Biochemist: The target is a DUF4440 domain-containing protein from Betaproteobacteria.

Its sequence is: MKRLALCLLMLVALPVQADDVDAFLGRFRSALMARDAAAIADLTQLPFLYEGRRLDRATFIRAVPVLFDARLSRCLAQARPLTEGQDRLLHCAPYTFYLRTGADRRWRLAEFNADGEDLP

The starting minibinder is: SRRRVRAALAIIALLKDQVKRAHMSLLLKRQAAGETGESERTEEEWEELAQFYIELMEALDEELRRIEEEGEVDEEALEELARLTERFRRLTQ

Predicted starting complex, target first:
């Protein structure tokens, strides 16, 4: 009984933390400023949807310098999230970044679309 | 002149966009090669093109900085950057 109670207490201590969008943004912005492509990928829904294409983790990591230049990184550091349904949007013209929770209830970068750009 | 500077800045922006698009196409081809196991390039060749991208983007950014600071256009430098951009685009196809 004592050992089962200890196991139950440790299971209850598991992080069932509902990740709020502000906490996500803090981690995401820190990873962007550090140019830590692996950390950015860990905060991204994979495979990543980029203009109708699906990027796997390795490809996304290689694409980080293309996707997040200095101008976009500065804008993302300051942009306020807008609510659209269950999504949060960051507008950094000409791009819109979509933040979304998955089945695990964690916020991730889900989509990156150019405004007015056609999908393949 | 100011009109020449504005035109040169627009050219650099266009070249940067072309280089970024070509590199994304290269990355997608590399992903497809990994998925199929049929690669048209060795690992070294993939990395050489990735390095070419880095160096070309650095050269474009350096020329942009020089124009913004000095207010003068080096047309020969822009022509060389355009030639390098076209070479990169061909190599990534």
């Amino acid at each position: 009984m004592k050992r089962l109670a200890l196991c139950l207490l440790m299971l209850v201590a598991l992080p069932v933390q509902a990740d709020d969008v502000d906490a996500f943004l803090g981690r995401f912005r820190s990873a962007l400023m550090a140019r830590d492509a692996a950390a950015i990928a860990d905060l991204t829904q994979l495979p990543f949807l980029y203009e109708g294409r699906r990027l796997d983790r390795a490809t996304f990591i290689r694409a980080v310098p293309v996707l997040f230049d200095a101008r976009l990184s500065r804008c993302l550091a300051q942009a306020r999230p807008l609510t659209e349904g269950q999504d949060r949007l960051l507008h950094c013209a000409p791009y819109t970044f979509y933040l979304r929770t998955g089945a695990d209830r964690r916020w991730r970068l889900a989509e990156f679309n150019a405004d007015g750009e056609d999908l393949p | 002149s100011r009109r020449r500077v504005r035109a040169a800045l627009a050219i650099i922006a266009l070249l940067k966009d072309q280089v970024k698009r070509a590199h994304m196409s290269l990355l997608l081809k590399r992903q497809a090669a990994g998925e199929t196991g049929e690669s048209e390039r060795t690992e070294e060749e993939w990395e050489e093109l990735a390095q070419f991208y880095i160096e070309l983007m650095e050269a474009l950014d350096e020329e942009l900085r020089r124009i913004e600071e000095e207010g003068e256009v080096d047309e020969e430098a822009l022509e060389e950057l355009a030639r390098l951009t076209e070479r990169f685009r061909r190599l990534t196809q």

Structural biologist: All structures and binding outcomes here are a model's predictions, computed rather than measured.

Biochemist: What happens with L27S, in the binder's first helix?

Structural biologist: The model finds it far less likely to bind. Leu27 rests against the target's Arg62 and Ala63, whereas the serine variant has no reliable placement on the target. A small polar side chain probably cannot replace leucine's nonpolar packing, so Leu27 stays.

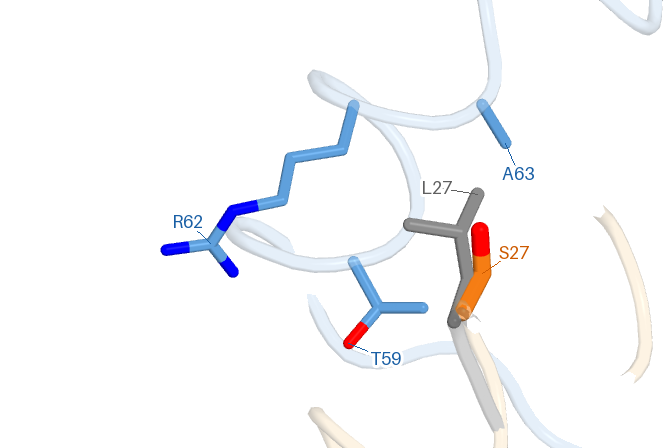
L27S overlaid on the earlier pose, with the old side chain gray, the new one orange, and target Thr59, Arg62 and Ala63 blue. Dashes in these pictures mark polar contacts in a single prediction; some don't hold up in repeat predictions, and the text doesn't count them.

Biochemist: And Q31W, one turn along?

Structural biologist: Binding is far less likely here too, by the model. Gln31 hydrogen-bonds to the target's Thr59 and to the backbone of its Arg54 and Asp56, while lying against Asp56 and Thr59. Tryptophan leaves the docking uncertain, presumably because its bulky ring cannot mimic an amide that both donates and accepts hydrogen bonds. Gln31 is kept.

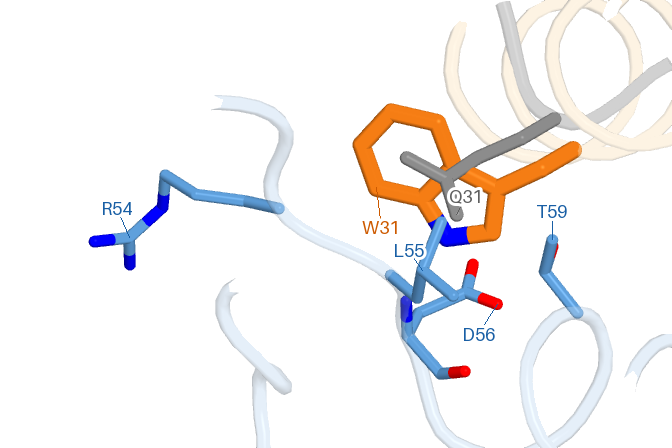
Q31W overlaid on the earlier pose, beside target Arg54, Leu55, Asp56 and Thr59.

Biochemist: How does M24V fare?

Structural biologist: It is about as likely to bind, by the model. Met24, in the first helix, touches the target's Tyr50, Ala63 and Val66, while the shorter valine reaches only Tyr50. A new salt bridge from binder Glu68 to target Arg71 may offset the lost packing. The start remains the best design so far.

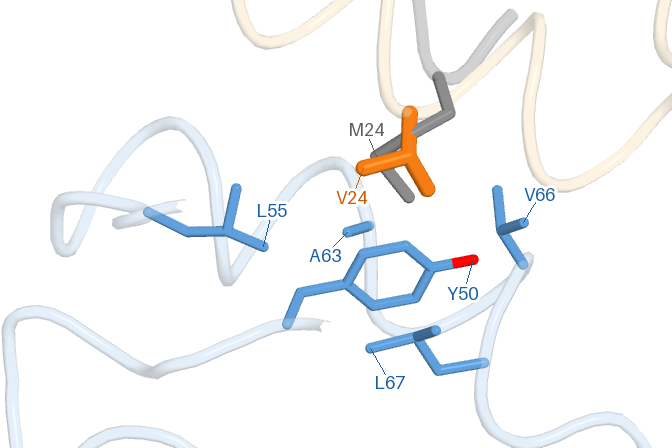
M24V with target Tyr50, Leu55, Ala63, Val66 and Leu67.

Biochemist: What about R30P?

Structural biologist: The modelled chance of binding hardly changes, so Arg30 stays. This first-helix arginine lies against the target's Arg62, pairing like charges, and proline makes no lasting contact. The binder shifts: its Glu43 and Trp46 meet Arg62, and its Leu28 gains a backbone hydrogen bond with target Arg53. However, Leu28 leaves target Leu55, and Gln31 loses its bonds to the target backbone. These changes may cancel out.

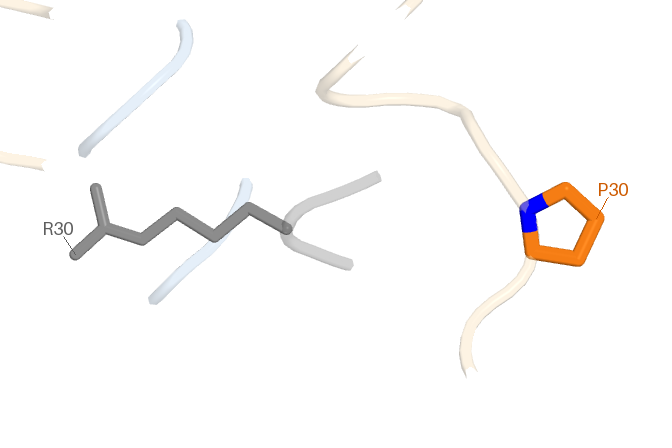
R30P, with the old binder overlaid on the new pose and no target residue near enough to draw.

Biochemist: Back at position 31, what does Q31V do?

Structural biologist: It makes binding far less likely in the model and is dropped. No dependable pose emerges. Valine's side chain cannot form glutamine's hydrogen bonds, and since both a large and a small hydrophobic replacement do badly, those bonds seem to be what matters.

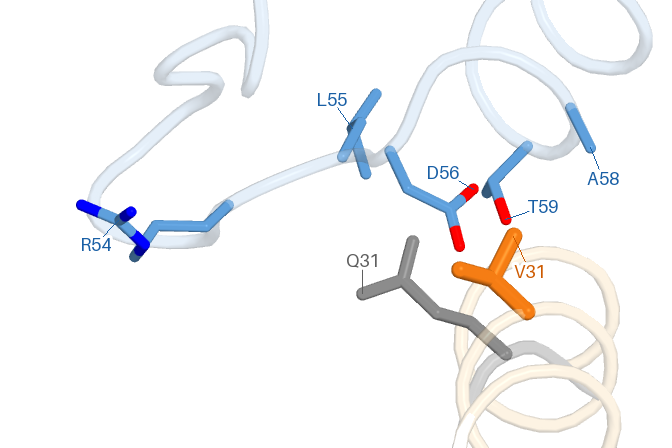
Q31V overlaid on the earlier pose, near target Arg54, Asp56 and Thr59.

Biochemist: And L27M?

Structural biologist: By the model, this variant is also far less likely to bind. Methionine is nonpolar like leucine, yet the binder cannot be placed with any certainty. Taken with serine, that suggests the surface at target Arg62 and Ala63 needs leucine's branched shape as well as its hydrophobicity. The start still stands.

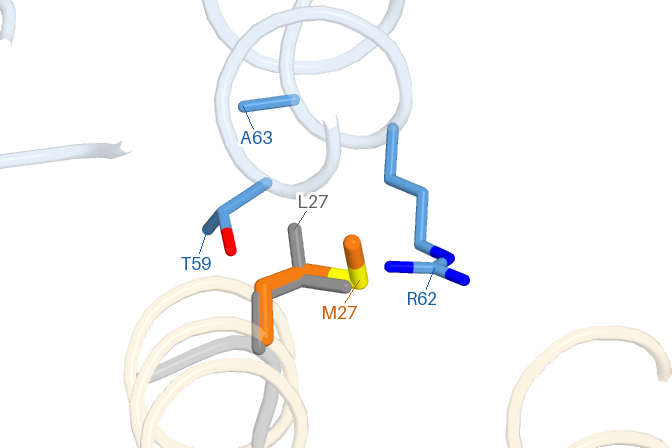
L27M overlaid on the earlier pose, with target Thr59, Arg62 and Ala63.

Biochemist: What comes of K20R, in the first helix?

Structural biologist: The design is far more likely to bind, by the model, and becomes the best design so far. Lys20 touches target Val66 and forms a salt bridge with Asp69. Arginine gives up that bridge but keeps Val66, hydrogen-bonds to the target's Tyr50 and Tyr95, and lies against Tyr95 and Phe112. Its flat guanidinium group plausibly suits this aromatic patch.

Other new contacts may contribute: binder Asp17 hydrogen-bonds to Tyr95, while binder Leu64 and Glu68 both engage target Arg71.

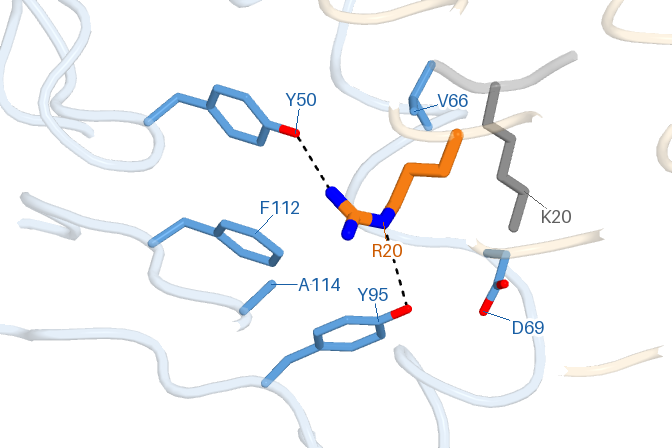
K20R among target Tyr50, Val66, Asp69, Tyr95 and Phe112.

Biochemist: With Arg20 carried forward, how does L64R do?

Structural biologist: The model rates it less likely to bind, so Leu64 stays. That second-helix leucine leans on target Arg71, whereas arginine finds no stable partner, perhaps through charge repulsion. Binder Arg20 regains target Asp69 but loses Tyr50 and Phe112, and binder Asp17 loses its bond to Tyr95.

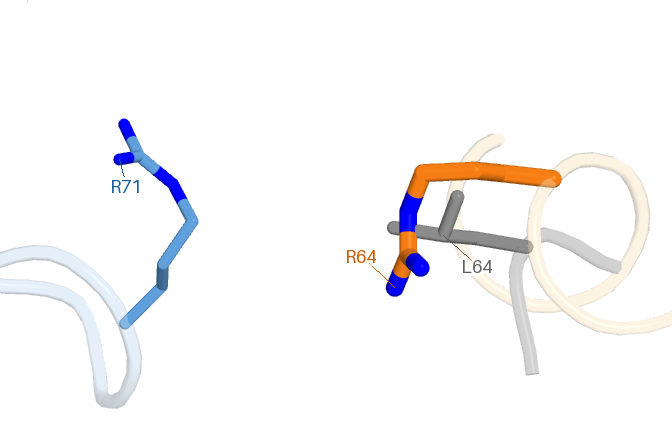
L64R beside target Arg71.

Biochemist: And E68R, in the same helix?

Structural biologist: Predicted binding becomes far less likely, and the mutation is discarded. Glu68 forms a salt bridge with target Arg71; arginine holds no contact, and probably turns attraction into repulsion. Again binder Arg20 returns to target Asp69, here losing its bond to Tyr50 and its packing against Tyr95. The bond between Asp17 and Tyr95 goes too.

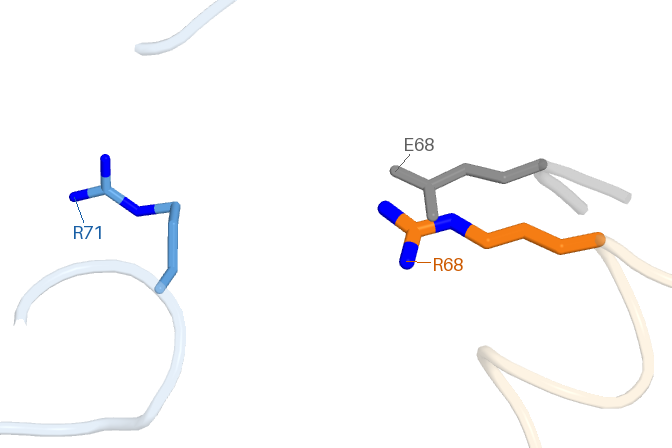
E68R beside target Arg71.

Biochemist: What does the trial of Y53G show?

Structural biologist: This variant is more likely to bind, by the model, and is now the best design so far. Tyr53, in the binder's second helix, sits against target Val66, which glycine only grazes. Binder Arg20 trades Tyr50 and Phe112 for a hydrogen bond to the Val66 backbone and a salt bridge with Asp69. Binder Lys16 also reaches Asp69, while Met24 loses Val66.

Glycine usually costs a helix some stability, but removing the ring may let the binder settle differently around Val66 and Asp69.

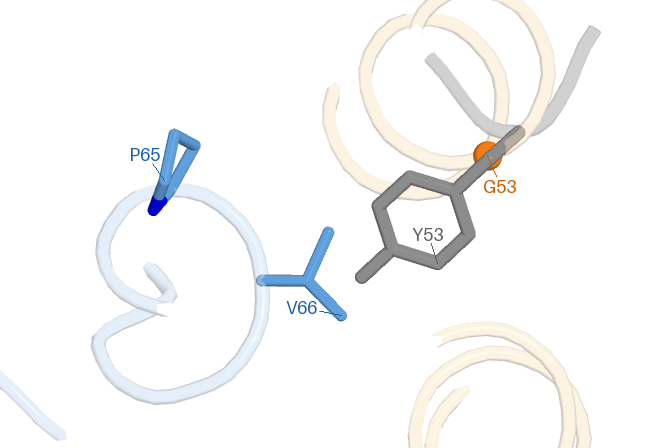
Y53G next to target Pro65 and Val66.

Biochemist: Keeping Arg20 and Gly53, what about D61E?

Structural biologist: The model sees about the same likelihood of binding, so Asp61 remains. From the second helix, it touches target Ala70 and bonds to its backbone. The longer glutamate bonds to the backbone of target Arg71 instead and touches both Asp69 and Ala70. Binder Ile54 gains Val66, while Lys16 loses its packing against Asp69. Either acid leaves a negative charge near Asp69.

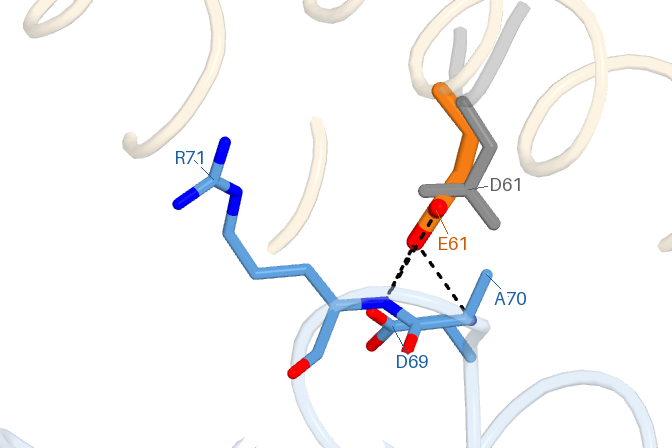
D61E with target Asp69, Ala70 and Arg71.

Biochemist: How does L14K compare?

Structural biologist: It is about equally likely to bind in the model and is not kept. Leu14, in the first helix, has no persistent target contact, and lysine merely brushes target Leu119. The position appears peripheral.

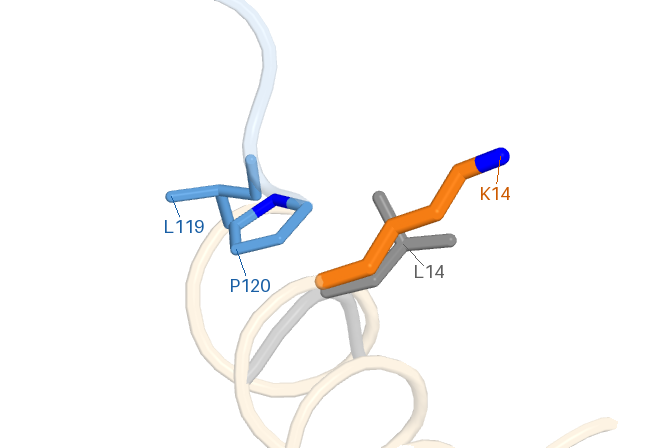
L14K near target Leu119 and Pro120.

Biochemist: And I54R?

Structural biologist: The predicted odds of binding stay level. Binder Ile54, in the second helix, rests on target Pro65, and arginine touches both Pro65 and Val66. Its aliphatic stem may simply stand in for isoleucine, which is retained.

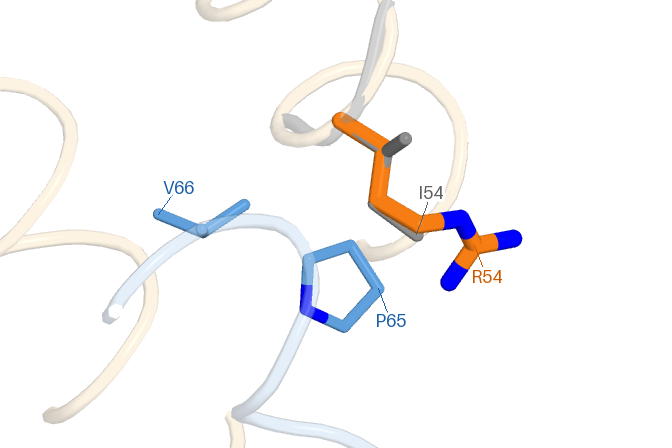
I54R with target Pro65 and Val66.

Biochemist: What does A10F do?

Structural biologist: Binding is about as likely as before, by the model, so Ala10 stays. This first-helix alanine makes no regular contact. Phenylalanine reaches target Leu119, and binder Ala13 meets Pro120. Those residues end the target chain and may be too mobile to reward extra packing.

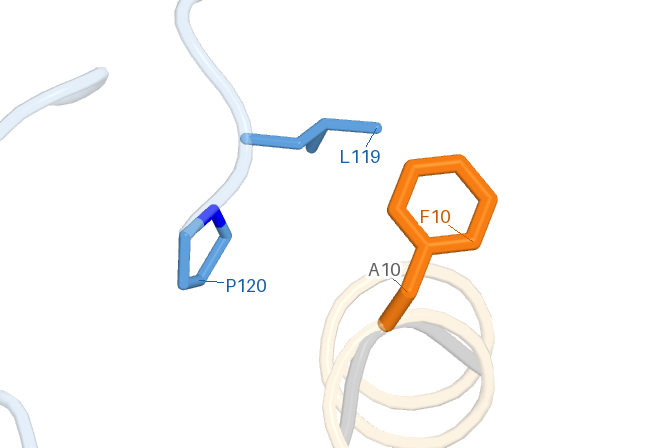
A10F beside target Leu119 and Pro120.

Biochemist: What happens with R20K in this background?

Structural biologist: The model finds it about as likely to bind, and Arg20 is retained. Like arginine, lysine bonds to the target's Val66 backbone, pairs with Asp69, and lies against Val66 and Tyr95. It loses the hydrogen bond to Tyr95 but adds packing and a backbone bond at target Leu67, while binder Ile54 gains Val66.

Arginine's earlier advantage thus seems to depend on context. With Gly53 present, lysine makes contacts that it lacks in the starting design.

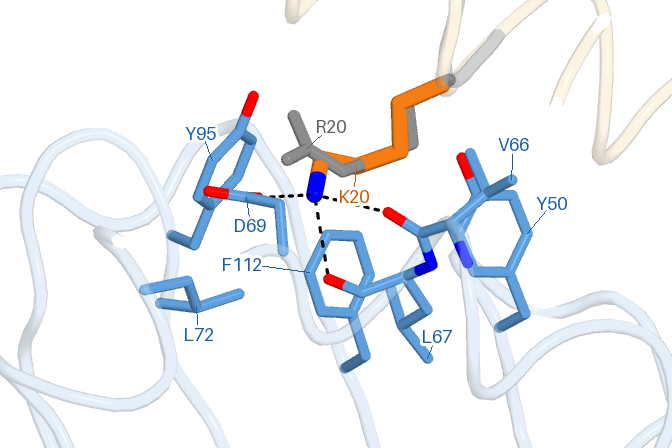
R20K among target Val66, Leu67, Asp69 and Tyr95.

Biochemist: And D17L?

Structural biologist: That mutation leaves the design less likely to bind, by the model, and is set aside. Asp17, in the first helix, hydrogen-bonds to target Tyr95. Leucine cannot accept that bond and scarcely reaches the tyrosine, which probably explains the decline.

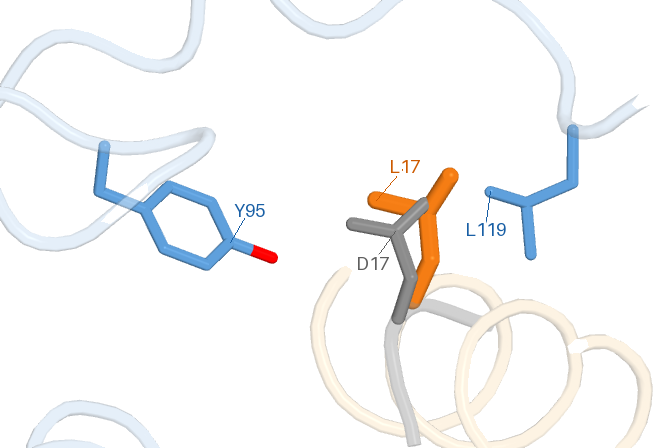
D17L with target Tyr95 and Leu119.

Biochemist: How about A10L?

Structural biologist: The modelled likelihood of binding is essentially unchanged, and alanine stays. Where Ala10 has no lasting contact, leucine just skims target Pro120. As with phenylalanine, more hydrophobic bulk here seems to add little.

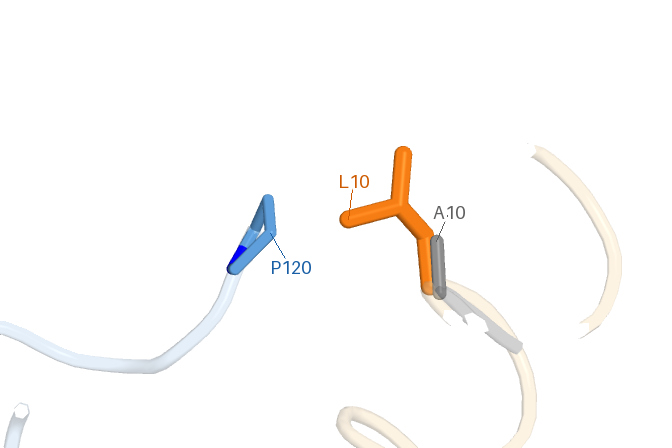
A10L near target Pro120.

Biochemist: Which design is best overall?

Structural biologist: The one carrying K20R and Y53G. By the model, it is far more likely to bind than the start, and its interface is predicted with confidence.

Its sequence is: SRRRVRAALAIIALLKDQVRRAHMSLLLKRQAAGETGESERTEEEWEELAQFGIELMEALDEELRRIEEEGEVDEEALEELARLTERFRRLTQ

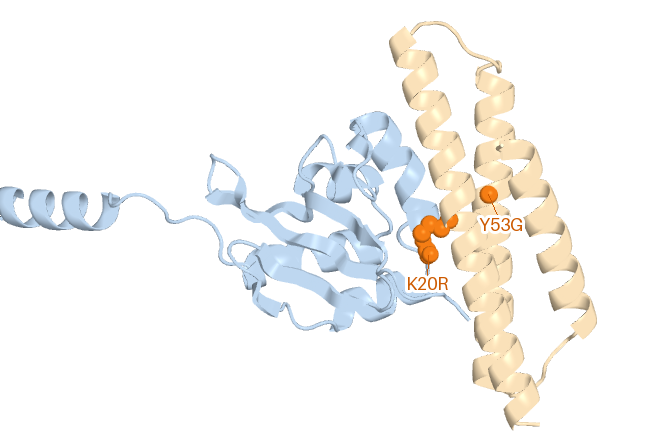
The whole final complex, with the target pale blue, the binder pale orange, and the K20R and Y53G sites as orange spheres.

Biochemist: So what does this target want from a binder?

Structural biologist: The predictions favor a first helix with leucine at 27, fitted against target Arg62 and Ala63, and glutamine at 31, bonding to target Thr59 and the nearby backbone. They favor a long positive side chain at 20, near target Val66, Asp69 and Tyr95: arginine does much better alongside Tyr53, while lysine does about as well alongside Gly53. Position 17 prefers a hydrogen-bond acceptor, aspartate, for Tyr95.

On the second helix, they favor glycine over tyrosine at 53, leucine over arginine at 64, and glutamate at 68, which pairs with target Arg71 or, in the final design, Arg74.

They argue against serine or methionine at 27, replacing the polar groups at 17 and 31 with hydrophobic ones, and placing positive charges opposite target Arg71. The mutations tried at binder positions 10, 14, 24, 30, 54 and 61 make little predicted difference, even where they add contacts.